# A minibinder for terephthalate 1,2-dioxygenase

The binder covers a mixed surface on terephthalate 1,2-dioxygenase from Pseudomonadota: a helix bearing both charged and nonpolar side chains, a short stretch of strand, and neighbouring loops rich in leucine and isoleucine. All structures and binding outcomes here are computed predictions, not laboratory measurements.

Target sequence: MSESIFEEINKFNTAYAACIDGDRLEAWPNFFTDHCLYKVTTVENYEAGRPAGLIYANSKGMLSDRISALREANIYESHRYRHLIGMPLIEDGQEVIACETAFFVSRIMRGGEISMFATGKYVDELVRTASGILIKKRVVVCDSISIDTLLAIPL

Starting binder, 69 residues: SLRFVRLLFEDAGNYYLGEVETAEELRKEMRKTLAKVKREFPHYSEEDIRAVFDEVLAETIAELEKRNQ

In silico complex, binder last:
């Protein structure tokens, strides 16, 4: 019996979180199609339809370039994230699957301090391929406008 | 390399372009990011960080003025 789309998306988001949280950032762009959109924005800007965001990338290559630049800066090793990703709310689609998924991210500093870093939702357009689910569009909608922390590790 | 530092300032500039109306407001907000970057990247000289900041700030101000004209 084949896996349901709900099961596939849940496994995909679990793998996405594990990739980032396990510091496998070089693999993170592989969750996306070659021509994609990744944007980090606030609820206020998202609801107002504003195009600008805290991070904007429109290709897998841009995502890879960002990770390469981060590794050269050698800063990410001072802290880690822990993603908790909820179940997707899926809208029907044939070729492109639209869904929204809530998330929490905590930040763990080298000294052991844990703090809430971000809460929000992914607003997604996903595609099924022969090798599985890929992200065509992920808009990370953060609940708080007080994200003034530099976004080194992706959400 | 300073590539990531530049990306962080570009991120901040793109965000504040949607939030501010004047170059003075933009400078004020982006200086907060400058202070954070200096703390997060102590292994780069402050002079090198400031040079990248000045370049990105100038580019962002030019874009703001273009939108206002």

The binder's first helix sets F4 against target A69, L70, A73 and A152, while its R3, D11 and E19 form salt bridges with target E72, R66 and R50, respectively. Binder L8 joins K36, V37 and E40 of the second helix around target L150. Each variant is made from, and compared with, the best design so far, called the working design.

## 1. N14Q, T33M and K36R

The predicted verdict on N14Q, T33M and K36R is essentially unchanged binding. Binder M33 packs against target L150, which threonine only grazes, and R36 preserves lysine's contacts with target D148 and L150. Position 14 stays at the fringe of the interface. The added packing brings no net gain, and the starting sequence remains the working design.

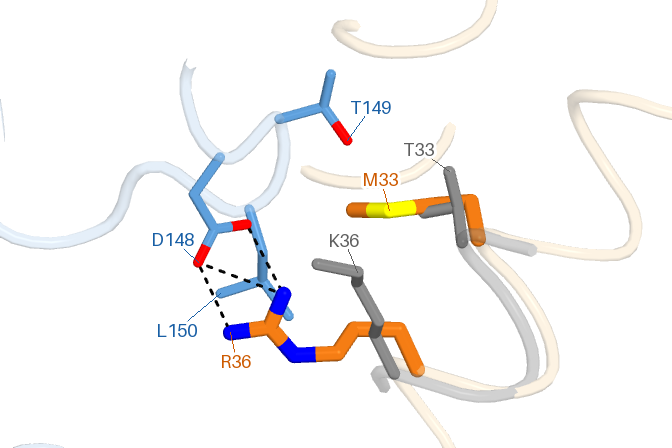
Binder K36R and T33M beside target D148, T149 and L150, with old side chains gray, new ones orange and target residues blue. Only one of the repeated predictions is pictured each time, with dashes for its possible hydrogen bonds; the text counts only contacts that most of the models share.

## 2. S1Y, Y15M and H43V

The S1Y, Y15M and H43V variant is predicted to engage the target far less strongly than the working design. Beforehand, binder S1 hydrogen-bonds to target E72, Y15 rests on target L54, and H43 hydrogen-bonds to the backbone of target A73. The variant cannot be placed reliably, so the responsible change is unknown.

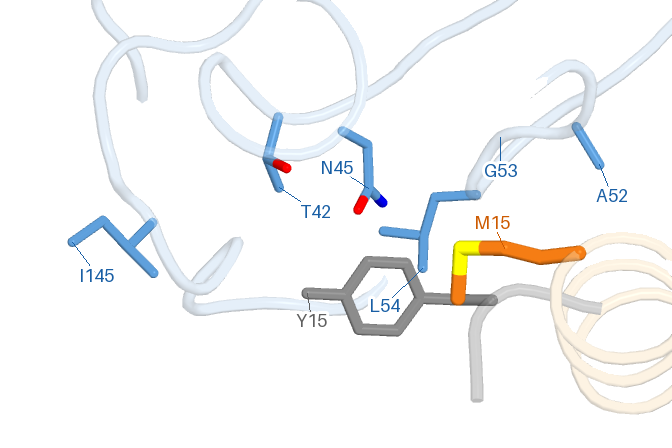
Binder Y15M near target N45, A52, G53 and L54.

## 3. V37I

When it comes to V37I, predicted binding stays about where it was. Valine and isoleucine both pack against target L150 from the second helix, suggesting room for an extra carbon but little reward for it. Binder P42 also gains contact with target Y76. The working design keeps valine.

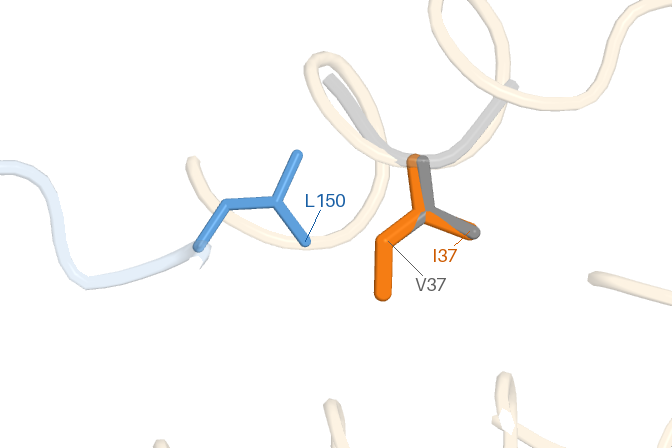
Binder V37I beside target L150.

## 4. F4L, D11L and E40R

Once F4L, D11L and E40R are introduced, the binder is expected to hold the target much more loosely. No dependable bound structure emerges. The mutations remove the aromatic ring from the patch around target L70, eliminate the acid paired with target R66, and reverse a charge beside target L150. Any of these could contribute.

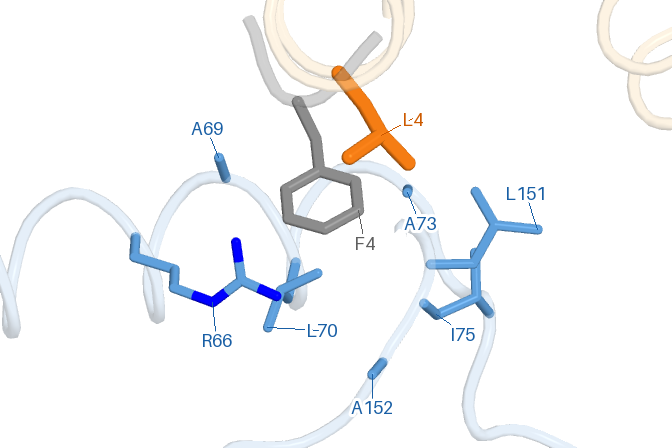
Binder F4L among target A69, L70, A73 and A152.

## 5. K36H, V37T and H43M

K36H, V37T and H43M leave the design a weaker binder in the prediction. Binder H36 still meets target L150 but lacks the salt bridge to D148, and the more polar T37 loses steady contact with the target. Binder M43 trades a hydrogen bond to the backbone of target A73 for packing on N74 and I75. These effects cannot be separated here.

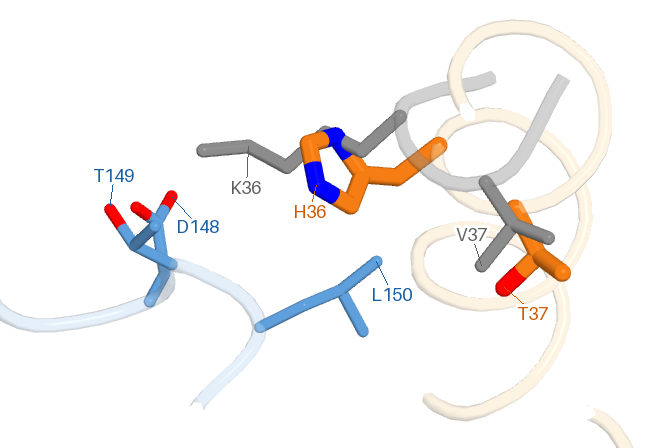
Binder K36H and V37T beside target D148, T149 and L150.

## 6. K36Q

The K36Q variant is modelled to bind about as tightly as the working design. Glutamine retains packing on target L150 but gives up the salt bridge with D148. That bridge therefore seems dispensable, and its loss alone is unlikely to explain variant 5. The mutation is not carried forward.

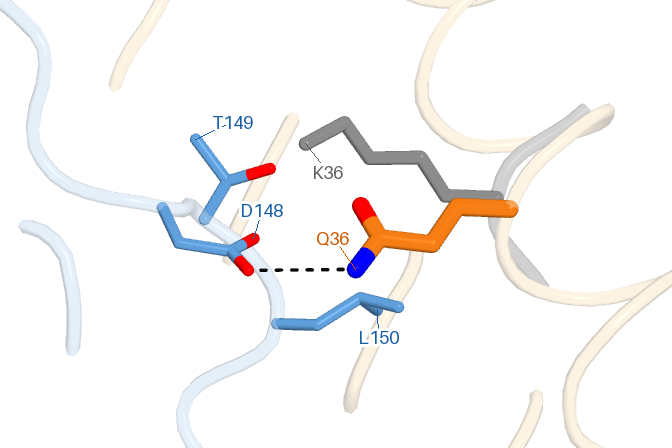
Binder K36Q beside target D148, T149 and L150.

## 7. E19R, K36M and E40H

For E19R, K36M and E40H, the computed verdict is improved binding. Binder M36 packs against target D148 and L150, and H40 maintains contact with L150. Binder R19 exchanges the salt bridge with target R50 for a hydrogen bond to N45, despite bringing a like charge near R50. Elsewhere, binder S1 gains packing on target E72, while D11 loses its contact with target L54.

Less charge around the nonpolar L150 may help, although no mutation can be credited alone. All three enter the working design.

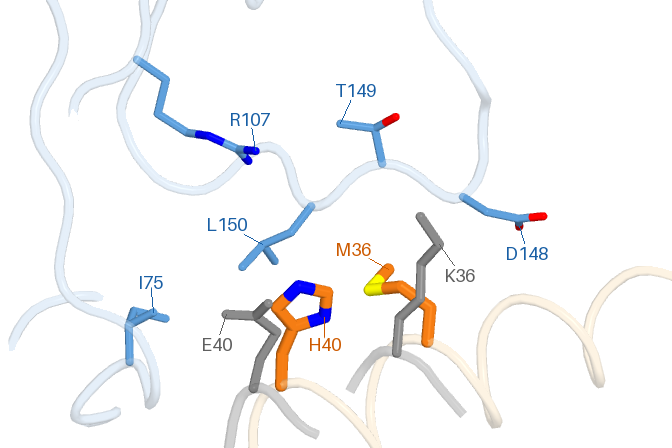
Binder K36M and E40H near target I75, D148 and L150.

## 8. R3Y, F4L and H40L

The R3Y, F4L and H40L variant is expected to engage the target far more weakly, and its placement is uncertain. In the working design, binder R3 pairs with target E72 and hydrogen-bonds to S68 and the D65 backbone, a network tyrosine is unlikely to reproduce. Binder F4 covers the adjoining nonpolar patch, and H40 touches target L150. F4L now features in two large losses, which casts suspicion on it without isolating it.

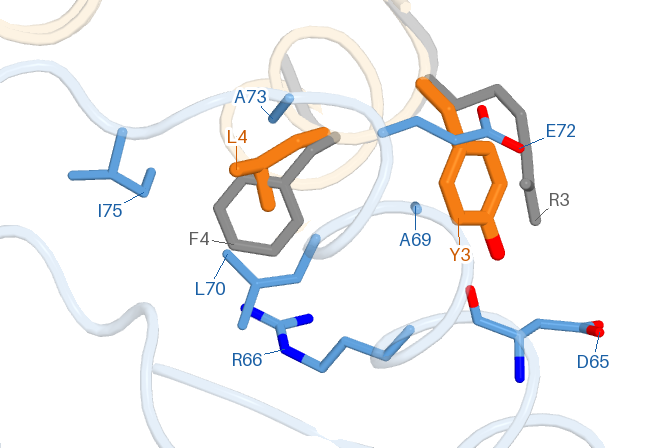
Binder F4L and R3Y, laid onto the earlier design's pose, near target D65, A69, L70 and E72.

## 9. D11E, K32R and F41H

With D11E, K32R and F41H, predicted binding gets much worse. The binder shifts, its longer E11 retaining the bridge to target R66 while meeting Y56 and M62. Binder H41 only brushes target T149 and L151, whereas phenylalanine packs on I75 and L150. Position 32 loses its faint contact with target D148.

New contacts appear along the first helix, but binder L8 leaves target L150 and R3 loses its bond to the target D65 backbone. Conserving the salt bridge is apparently not enough to conserve the fit.

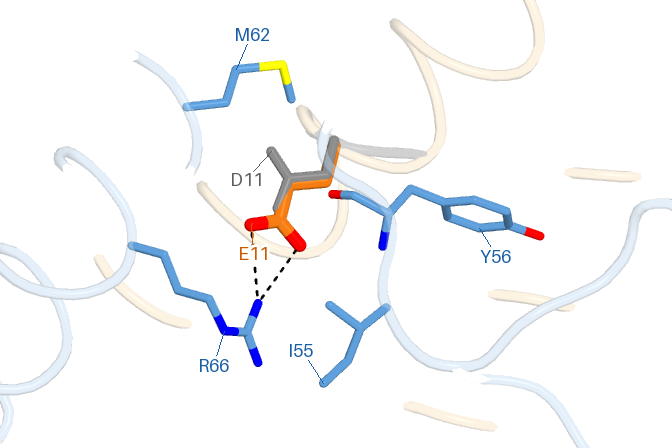
Binder D11E near target Y56, M62 and R66, with the old binder laid onto the new pose.

## 10. S1K, Y15S and H40I

Once S1K, Y15S and H40I are in place, modelled binding is far looser. No trustworthy pose is available, so only the old contacts offer clues. Serine probably cannot replace binder Y15's ring across target G53, L54 and I147, but the changes beside target E72 and L150 may also matter. As in variant 2, positions 1 and 15 change together.

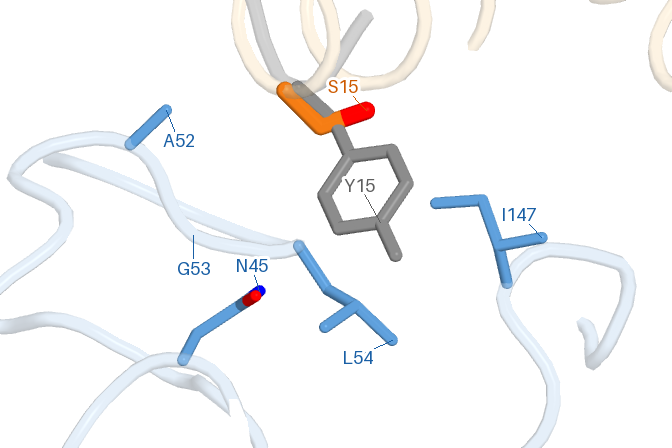
Binder Y15S, laid onto the earlier design's pose, near target G53, L54 and I147.

## 11. D11F

D11F leaves the design a far weaker predicted binder, with no well-defined bound position. Aspartate forms a salt bridge with target R66, which the bulky, uncharged phenylalanine cannot do. This single mutation shows that position 11 is sensitive, probably through charge, size or both, and suggests that D11L contributes to the loss in variant 4.

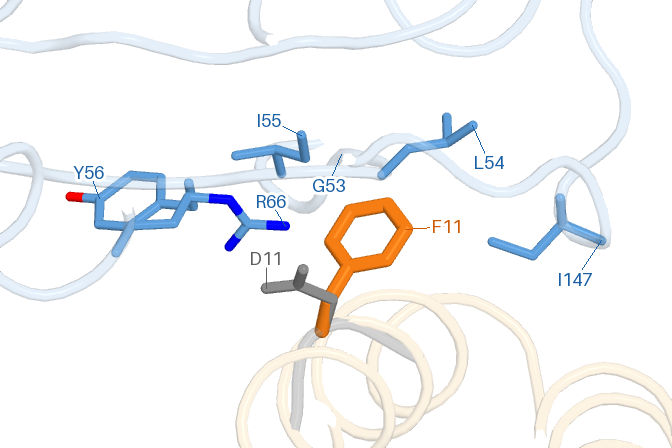
Binder D11F, laid onto the earlier design's pose, near target L54, Y56 and R66.

## 12. M36R

The M36R variant is computed to bind less tightly than the working design. Arginine reaches target I147, packing against it and hydrogen-bonding to its backbone, but abandons methionine's contacts with D148 and L150. Unlike in variant 1, it forms no bridge to D148. Nonpolar packing seems more useful here than positive charge, and methionine stays.

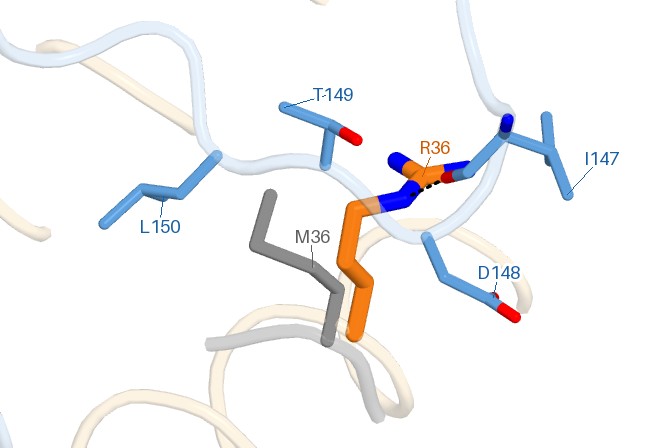
Binder M36R beside target I147, D148 and L150.

## 13. L8Y, M36F and H40Y

The predicted verdict on L8Y, M36F and H40Y is sharply reduced binding. All three original binder residues contact target L150, and all become larger aromatics. Crowding around that leucine is plausible, though there is no reliable structure of the complex to confirm it.

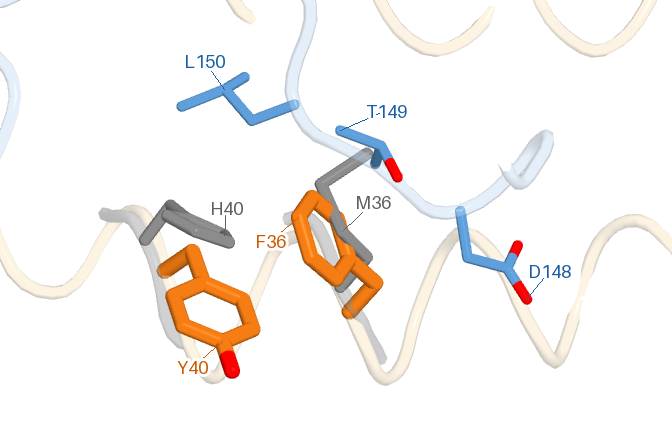
Binder H40Y and M36F, laid onto the earlier design's pose, beside target D148, T149 and L150.

## 14. L7I, A51E and E59Q

The L7I, A51E and E59Q variant is predicted to engage the target more strongly than the working design. Binder I7 packs on target R66 as leucine does, while F4 loses its contact with that arginine. Positions 51 and 59, in the third helix, have no consistent target contact before or after. The contacts do not explain the gain. All three mutations are carried forward.

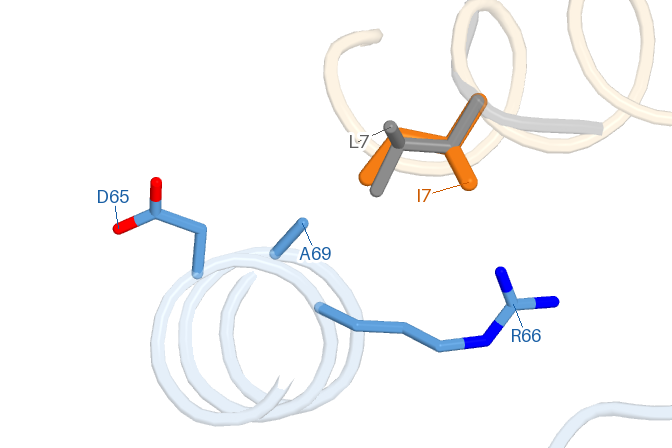
Binder L7I beside target D65, R66 and A69.

## 15. Y16A

With Y16A, modelled binding gets better. Alanine gives up tyrosine's contact with target I147, but binder K32 now packs there. Binder Y15 also gains contact with target A52, and F41 with target L150. Removing a bulky ring from the first helix may let other side chains settle closer. Y16A joins the working design.

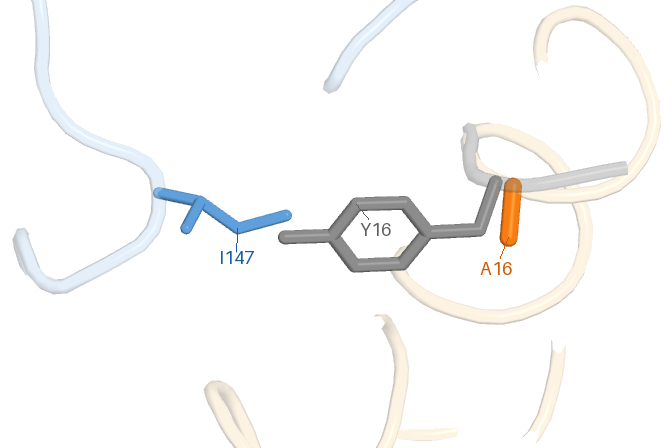
Binder Y16A beside target I147.

## 16. I7F, M36Q and F41M

Once I7F, M36Q and F41M are made, the binder is expected to bind far more loosely. Binder F7 spreads across target D65, R66 and A69, but Q36 only skims the target's D148–L150 loop and M41 its A73–I75 loop. Binder K32 also loses target I147. Broader contact at position 7 apparently fails to offset the weakened loop packing, and the variant is set aside.

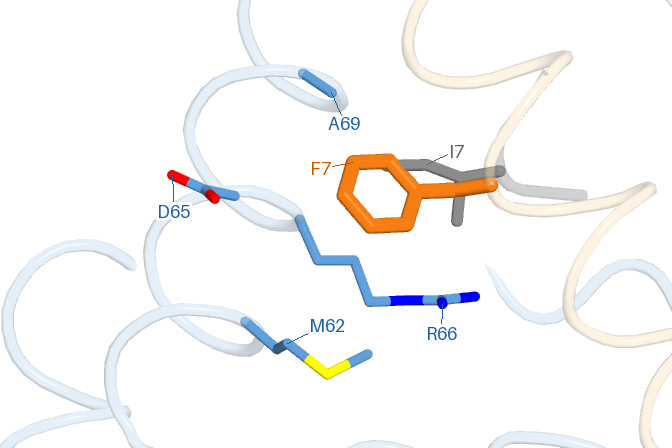
Binder I7F near target M62, D65, R66 and A69.

## The final design and what the target favors

The best design overall is variant 15, carrying L7I, Y16A, E19R, K36M, E40H, A51E and E59Q. It is predicted to bind far better than the start, with a confidently modelled interface.

Final sequence: SLRFVRILFEDAGNYALGRVETAEELRKEMRKTLAMVKRHFPHYSEEDIREVFDEVLAQTIAELEKRNQ

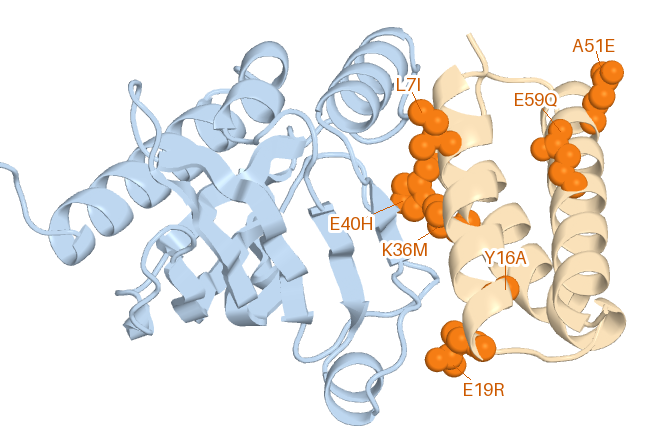
The final complex, with the target pale blue, the binder pale orange and side chains that differ from the start as orange spheres.

Along the target helix, the predictions favor a short acid at binder position 11 to pair with target R66. The best designs also keep binder R3 against target E72, aromatic F4 on the patch around target L70, an aliphatic residue at 7, and Y15 over target L54, although the evidence for these comes from combined mutations. At position 16, alanine is preferred to tyrosine.

Around target L150, the predictions favor close, largely uncharged packing from binder L8, M36, H40 and F41, with valine or isoleucine at 37. A salt bridge to target D148 appears unnecessary. They disfavor a bulky hydrophobic residue at 11 and arginine in place of M36, along with combinations that replace the rings of F4, Y15 or F41 or surround target L150 with several new aromatics.